Design review of a nanobody against an actinomycete aminoacyl-tRNA hydrolase

The target is an aminoacyl-tRNA hydrolase from Actinomycetes, possibly a single domain of it: MSDLVVNDRLVIPAAELAERFSRSSGPGGQGVNTTESRVELSFDLLRSPSVPDSLRQRMLERLDRRLVNGVVTVAASDSRTQLANREAARNRLAALLRDAAAPPPPRRRPTKPSRGAKERRLAAKKHRSEIKKGRRGQIE

The starting design is a nanobody, numbered sequentially along its chain: EVQLVESGGGLVQAGESLRLSCAASGSIADALLMGWYRQPPGKQREGVAAINIDGGASYAESVKGRFAISKANAKNTVYLQMNSLRPEDTAVYYCKVWKDRREYWGQGTQVTVSS

A model of the two together, with the target as the first chain:
């Protein structure tokens, strides 16, 4: 198993990746259940020495619901072969980590408020007041 | 461009130690990741140990507590100390450096552990 390239600044060494194989019920039914073609790929984001501390905090926040005890796990079982599912799991994990590690958008340069900006402020204030009436929009 | 040359392999008995060295032709101080990988006979290449730019080290479960990776930036060299060697550690060991968005591999050094 090779290292996982996330982006130009983050490469996960193969030693930090864990694969598990299991039976898959994928398309085509019973024949797939006799092989271990399902792949789970796990990475311990919380404890990884390969992730810089500043980047780790952002990734943990963005992946919060995907983590179990700091570990992110992806699965692939759609392909008929273990090899294809291993590559799919790797691609899914890399994409997930890449998105979580992405820098925030650049700050826009300040500009003078325009007439439209005033109207957007009033609309945002009105919208915000409507949001306060319900907890549902805050929790989810 | 970085060229890597591994050394320190050989034939040893189970329980003995070896130290592998990987000399780089250029600076490794800015390498994002460096590591040791091995290919056992008839098997795919697998990760053994890695060290990041800040010195953080990771190990495969099969070698934790027995192997130690380190680097000396001033010498452009990465090391793998291998203690309590077992026959299942028999493999060709490769050094890898990730630098400048590219990976560079050494030629490999044979480690053979007899029972």
């Amino acid at each position: 198993m090779s290292d996982l390239v996330v982006n130009d600044r983050l490469v996960i060494p193969a030693a930090e990746l864990a694969e598990r194989f299991s039976r898959s019920s994928g398309p085509g039914g019973q024949g797939v259940n006799t092989t271990e073609s399902r792949v789970e790929l796990s990475f311990d984001l919380l404890r990884s020495p390969s992730v810089p501390d500043s980047l780790r905090q952002r990734m943990l926040e963005r992946l919060d619901r995907r983590l179990v005890n700091g570990v992110v796990t992806v699965a692939a079982s759609d392909s008929r072969t273990q090899l294809a599912n291993r590559e799919a799991a790797r691609n899914r994990l890399a994409a997930l980590l890449r998105d979580a590690a992405a820098p925030p958008p650049p700050r826009r340069r300040p500009t003078k408020p325009s007439r439209g900006a005033k109207e957007r402020r009033l609309a945002a204030k009105k919208h915000r007041s409507e949001i306060k009436k319900g907890r549902r929009g805050q929790i989810e | 461009e970085v060229q890597l040359v591994e050394s320190g392999g050989g034939l040893v008995q189970a329980g003995e130690s070896l130290r592998l060295s990987c000399a780089a032709s250029g600076s490794i101080a800015d390498a994002l990741l460096m590591g040791w990988y091995r290919q056992p006979p008839g098997k795919q290449r697998e990760g053994v140990a890695a060290i990041n730019i800040d010195g953080g080290a990771s190990y495969a479960e099969s070698v934790k507590g027995r192997f130690a990776i380190s680097k000396a930036n001033a010498k452009n060299t990465v090391y793998l100390q291998m203690n309590s060697l077992r026959p299942e550690d028999t493999a060709v060991y490769y050094c890898k450096v990730w630098k400048d968005r590219r990976e560079y591999w050494g030629q490999g050094t044979q480690v053979t552990v007899s029972s």

All structures and binding effects here are computed estimates that only experiments could confirm.

The nanobody sits against the target's N-terminal segment. In CDR1, L32 lies on target R9, L10 and V11, and L33 on V11 and P13. In CDR2, A50 meets target P13, while N52 hydrogen-bonds to the backbone of target P49 and S58 to target E16. In CDR3, W98 covers target V5 and V11, and K96 and R101 form salt bridges with target D3 and D8, respectively. Framework Y37 hydrogen-bonds to target D3, and framework R45 pairs backbone to backbone with target M1.

Each round changes the working design, meaning the best so far, and is compared with it. All changes are in the binder.

Round 1. L33R/S58A replaces the leucine on target V11 and P13 and the serine that bonds to target E16 and rests on P49. The pair is predicted to impair binding severely and is dropped. No reliable pose emerges. A charge on that nonpolar patch could be responsible, as could the missing hydroxyl.

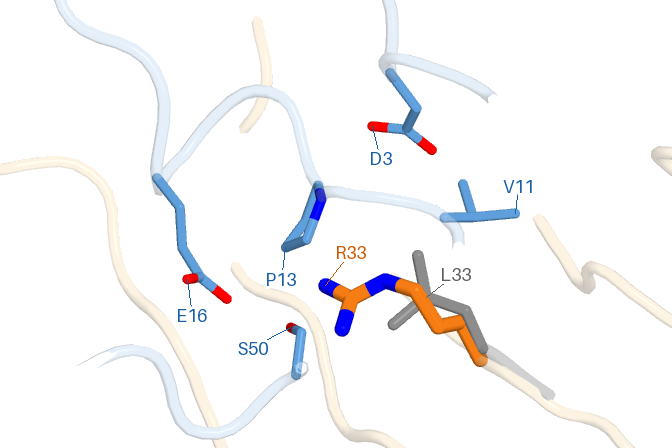
L33R overlaid on the earlier pose near target V11 and P13, with the old side chain gray, the new one orange and target residues blue. Each close-up shows one of several predicted models, with close polar atoms joined by dashes; only those that persist from model to model count as bonds in the text.

Round 2. R101G removes the CDR3 arginine paired with target D8. It leaves the predicted hold about as it was, and the working design stands. Glycine makes no lasting contact, so the salt bridge seems dispensable, perhaps because water competes well for these charges.

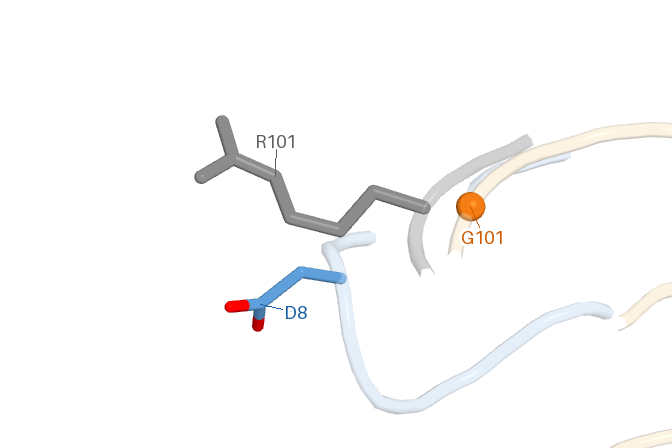
R101G beside target D8.

Round 3. L32I/S58Q/Y59W alters the leucine on target R9 to V11, the serine at target E16 and a tyrosine that grazes target A15. The set seems to hurt modelled binding badly and is discarded. Without a dependable pose, the effects of branching at 32 and added bulk in CDR2 cannot be separated.

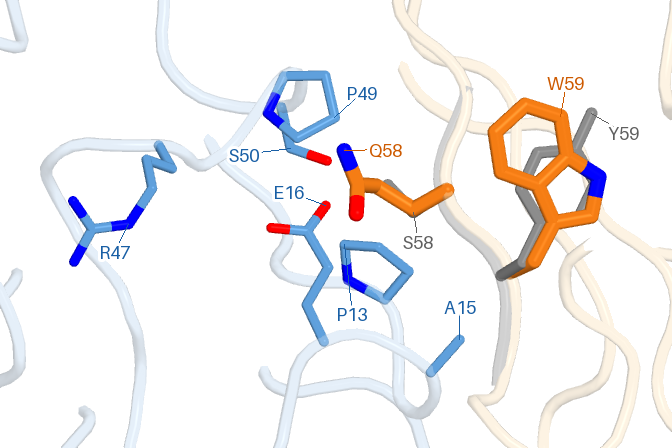
S58Q/Y59W overlaid on the earlier pose near target A15, E16 and P49.

Round 4. G56V/A57K/K96R changes two residues that skim target P49 and the lysine paired with target D3. With these introduced, predicted affinity falls, and none is kept. V56 settles on target P49, K57 still only skims it, and R96 preserves the salt bridge. Binder S58 gains contact with target P13, but N52 loses its bond to the P49 backbone, possibly because the loop shifts.

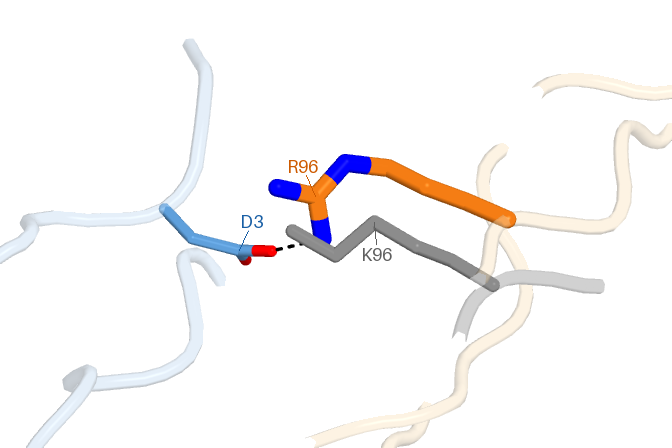
K96R beside target D3.

Round 5. A50Y puts an aromatic ring in place of the methyl group against target P13. Benchmarked against the working design, it ranks far lower for predicted binding and is set aside. The model finds no convincing pose, which suggests there is too little room for tyrosine.

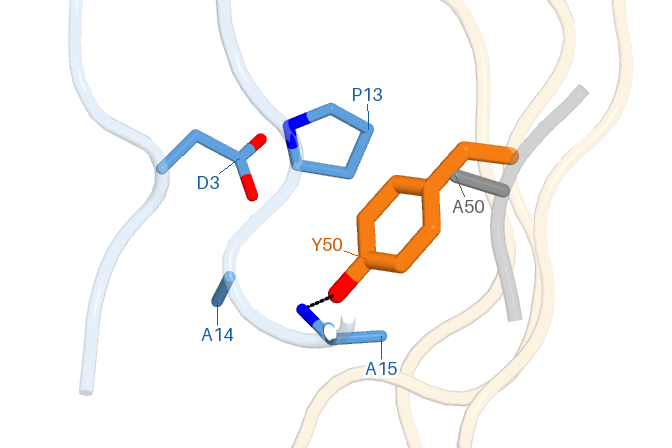
A50Y near target P13, A14 and A15.

Round 6. D54Y/A57T/R101S replaces an aspartate with no steady partner, the alanine near target P49 and the arginine at target D8. The combination is predicted to improve binding and becomes the working design. Y54 just reaches target P52, T57 brushes P49, and S101 gives up the salt bridge. An aromatic ring may suit the proline-rich loop better than a carboxylate, but these light contacts do not establish which change helps.

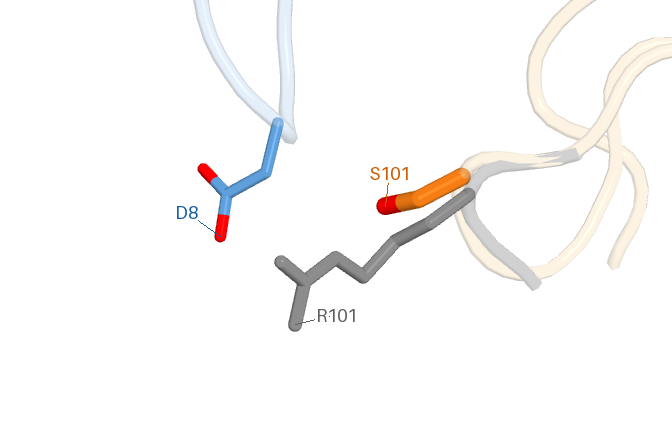
R101S beside target D8, with the old binder overlaid on the new pose.

Round 7. T57I/S58R/Y59W enlarges consecutive CDR2 residues lying by target P49, E16 and A15. The predicted hold becomes much looser, and the variant is dropped. No trustworthy pose results. Arginine could in principle pair with target E16, but crowding may outweigh that attraction.

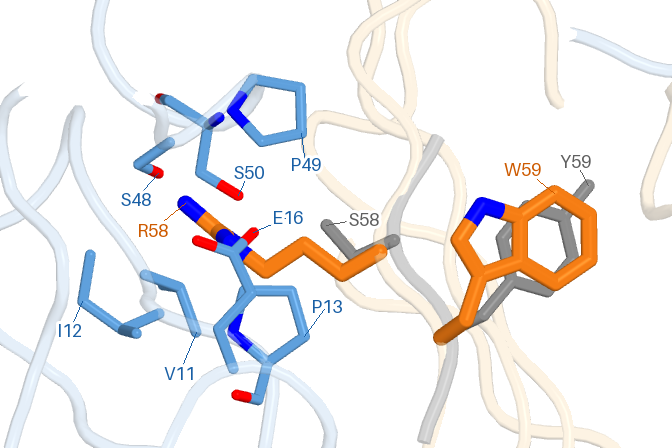
S58R/Y59W overlaid on the earlier pose near target P13, E16 and P49.

Round 8. L33D/S58G/Y59R changes the leucine on target V11 and P13, the serine bonded to target E16 and the tyrosine near target A15. It appears very harmful to computed binding and is not retained. The pose is uncertain. As in round 1, position 33 receives a charge, which would be costly to bury against nonpolar side chains.

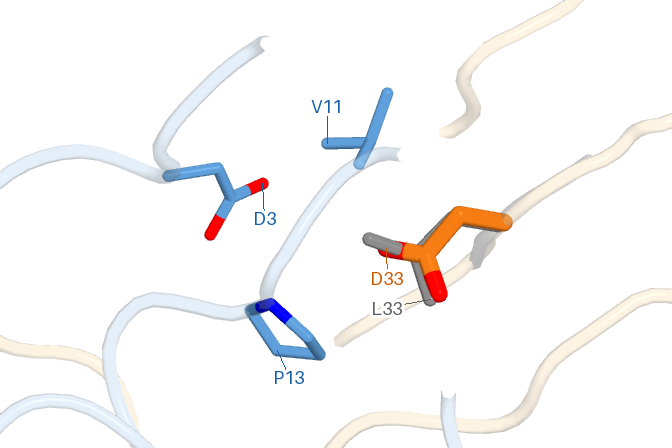
L33D overlaid on the earlier pose near target D3, V11 and P13.

Round 9. Y59Q replaces only the tyrosine at the edge of target A15. Predicted affinity holds roughly steady, and the working design keeps tyrosine. Glutamine makes the same glancing contact, so the ring seems to contribute little.

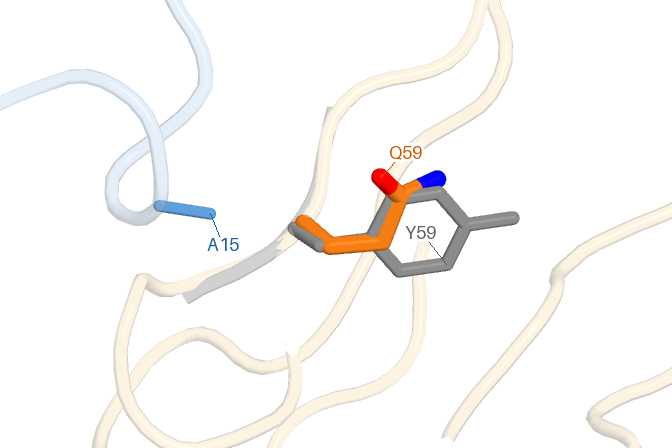
Y59Q beside target A15.

Round 10. Y59I/K96R changes that tyrosine along with the lysine at target D3. The variant ranks far below the working design in predicted binding and is discarded. I59 still grazes target A15, and R96 both lies against D3 and keeps the salt bridge, so the contacts do not explain the loss. K96R is shared with round 4, which makes it suspect, though it is never tested alone.

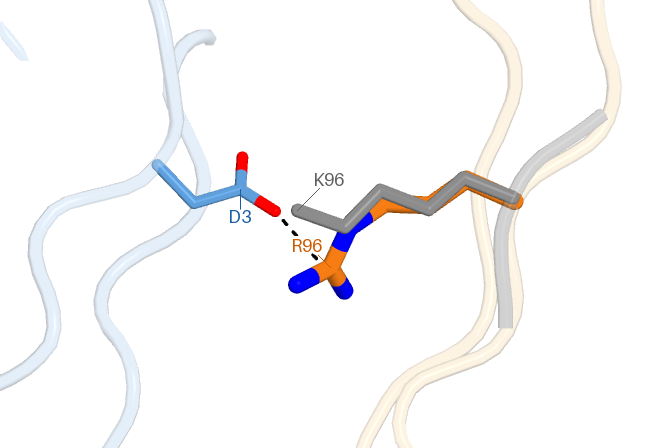
K96R next to target D3.

Round 11. W98H shrinks the CDR3 ring that covers target V5 and V11. It improves predicted binding and joins the working design. H98 stays on target V11 and lets go of V5. The smaller, more polar ring may fit this strand more comfortably, although the contacts alone show no reason for a gain.

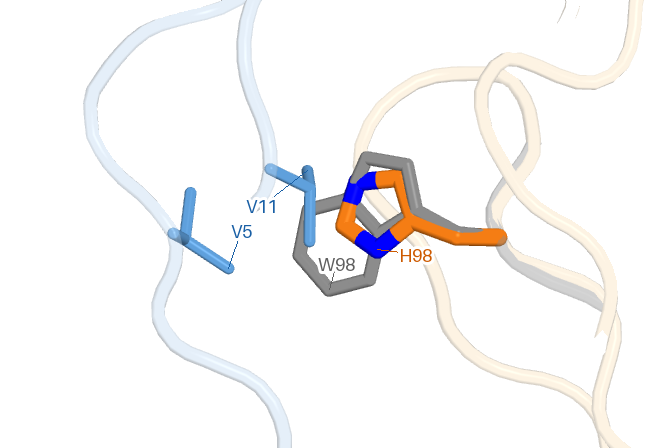
W98H near target V5 and V11, with the old binder overlaid on the new pose.

Round 12. L32A/L33P/S58N replaces both leucines along target R9 to P13 and the serine at target E16. This leaves the modelled grip far weaker, and nothing carries forward. No pose is well supported. Alanine and proline probably strip away nonpolar contact, and proline may also distort CDR1.

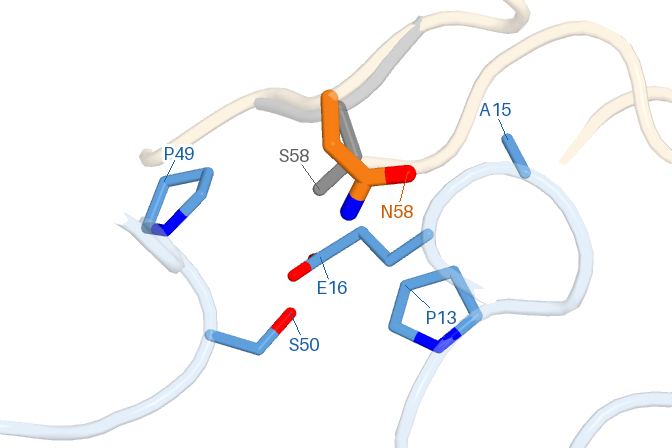
S58N overlaid on the earlier pose near target P13, E16 and P49.

Round 13. N52D/S58R changes the residues bonded to the target's P49 backbone and E16. The pair seems to damage predicted binding heavily and is dropped. The model cannot place the binder with confidence. Aspartate lacks asparagine's hydrogen-bond donor, and arginine may crowd position 58, so either could be at fault.

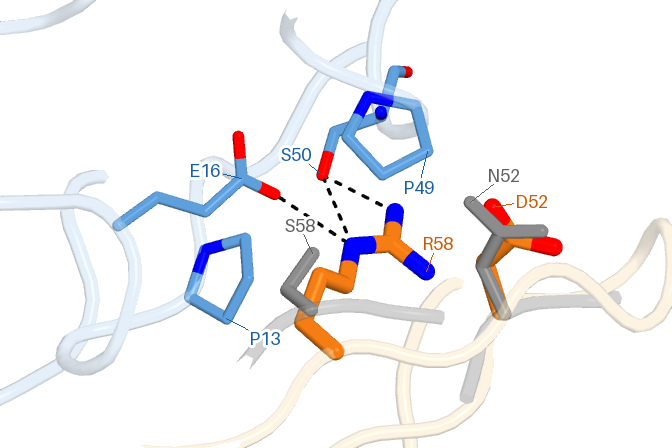
N52D/S58R near target P13, E16, P49 and S50.

Round 14. L32N/G56A replaces the leucine on target R9 to V11 and the glycine beside target P49. With both in place, computed affinity falls, and the working design stays. N32 trades the leucine's packing for a hydrogen bond to the target D8 backbone. A56 rests on target P49, L33 reaches target D3, and N52 moves its backbone bond from target P49 to S50. These new contacts apparently do not repay the lost nonpolar surface.

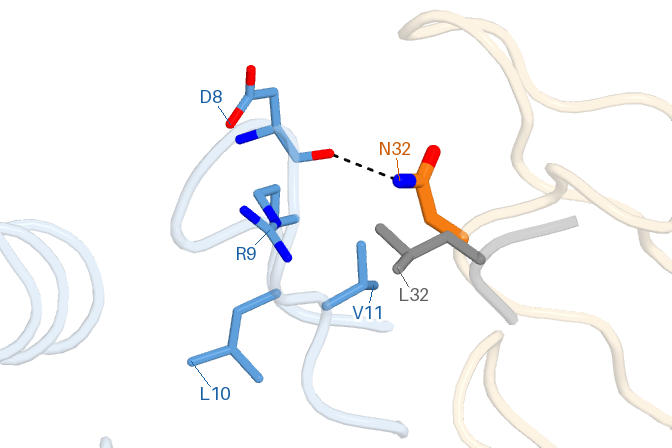
L32N near target D8, R9, L10 and V11.

Round 15. Y54D/H98W restores the starting residues in place of the tyrosine, now resting on target P52, and the histidine on target V11. It ranks far lower for predicted binding and is not adopted. D54 has no steady partner, while W98 regains target V5. The drop is larger than the gain in round 11, suggesting that Y54 contributes as well.

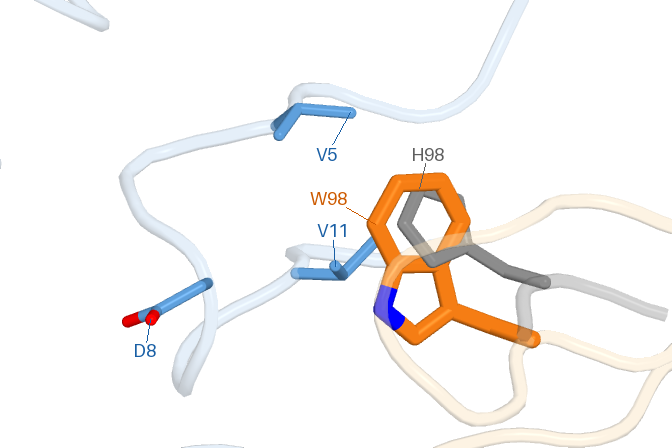
H98W near target V5, D8 and V11.

Round 16. L33K/H98M changes the leucine on target V11 and P13 and the histidine on V11. The pair is predicted to weaken binding greatly and is discarded. There is no reliable pose to inspect. A charge at 33 again accompanies a large loss, though methionine may share the blame.

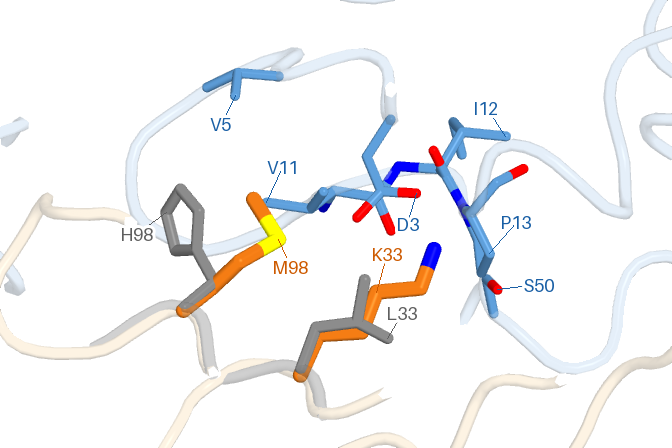
L33K/H98M overlaid on the earlier pose near target V5, V11 and P13.

Round 17. L32H changes only the leucine lying along target R9, L10 and V11. It leaves the predicted hold much looser, so leucine stays. H32 keeps contact with target R9 but loses L10 and V11. This isolated change is the clearest sign that position 32 needs to reach those nonpolar strand residues.

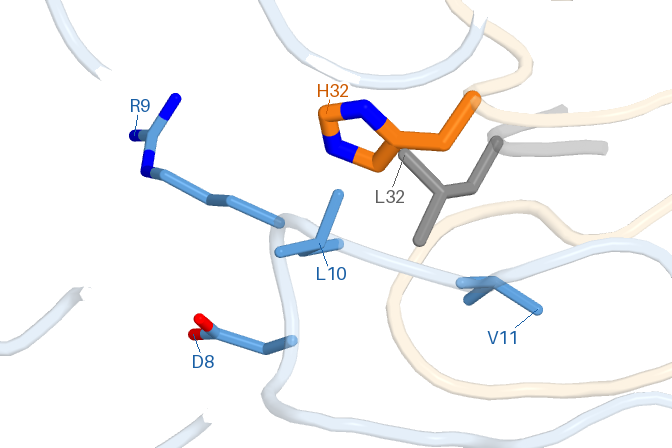
L32H near target R9, L10 and V11.

Round 18. S58A/S101G removes the hydroxyl bonded to target E16 and trims a CDR3 serine with no steady partner. The pair seems to help predicted binding and is kept. A58 nestles against target P13 and E16, G101 stays free, and N52 shifts its backbone bond from target P49 to S50. Closer nonpolar packing at 58 is a plausible cause, though it is not isolated. Alanine's acceptance here also points to L33R as the problem in round 1.

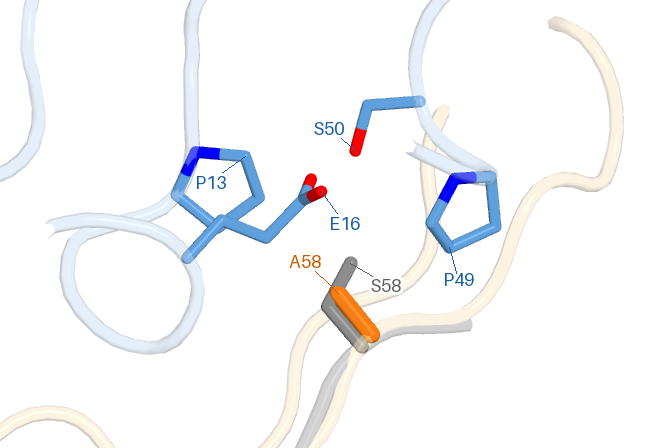
S58A near target P13, E16, P49 and S50.

The round 18 design is the best overall. It carries D54Y/A57T/S58A/W98H/R101G and is predicted to bind far better than the start, with a confidently modelled interface: EVQLVESGGGLVQAGESLRLSCAASGSIADALLMGWYRQPPGKQREGVAAINIYGGTAYAESVKGRFAISKANAKNTVYLQMNSLRPEDTAVYYCKVHKDGREYWGQGTQVTVSS

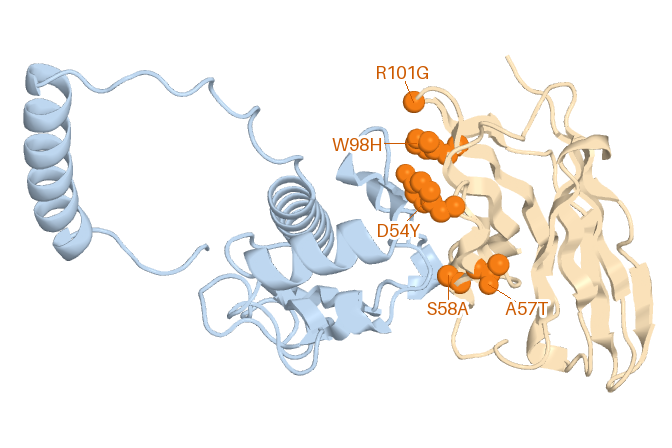
The final complex, with the target pale blue, the binder pale orange and side chains that differ from the start as orange spheres.

For this target, the predictions favor nonpolar cover over its L10, V11 and P13: leucines at binder positions 32 and 33, with alanines at 50 and 58. Histidine is preferred to tryptophan at 98, against target V11. They also favor tyrosine at 54, which in the final model lies on target P52 and hydrogen-bonds to the R9 backbone, alongside N52 bonded to the target S50 backbone.

Binder Y37 and K96 engage target D3, and R45 pairs with target M1, although Y37 and R45 are never varied. Binder E103 sits near the like charge of target D3, an untested liability. Position 101 appears to need no salt bridge, and 59 accepts glutamine.

The predictions argue against histidine at 32 and tyrosine at 50. On weaker evidence from combined changes, they also disfavor other polar residues at 32, charges at 33, larger side chains at 58 and arginine at 96.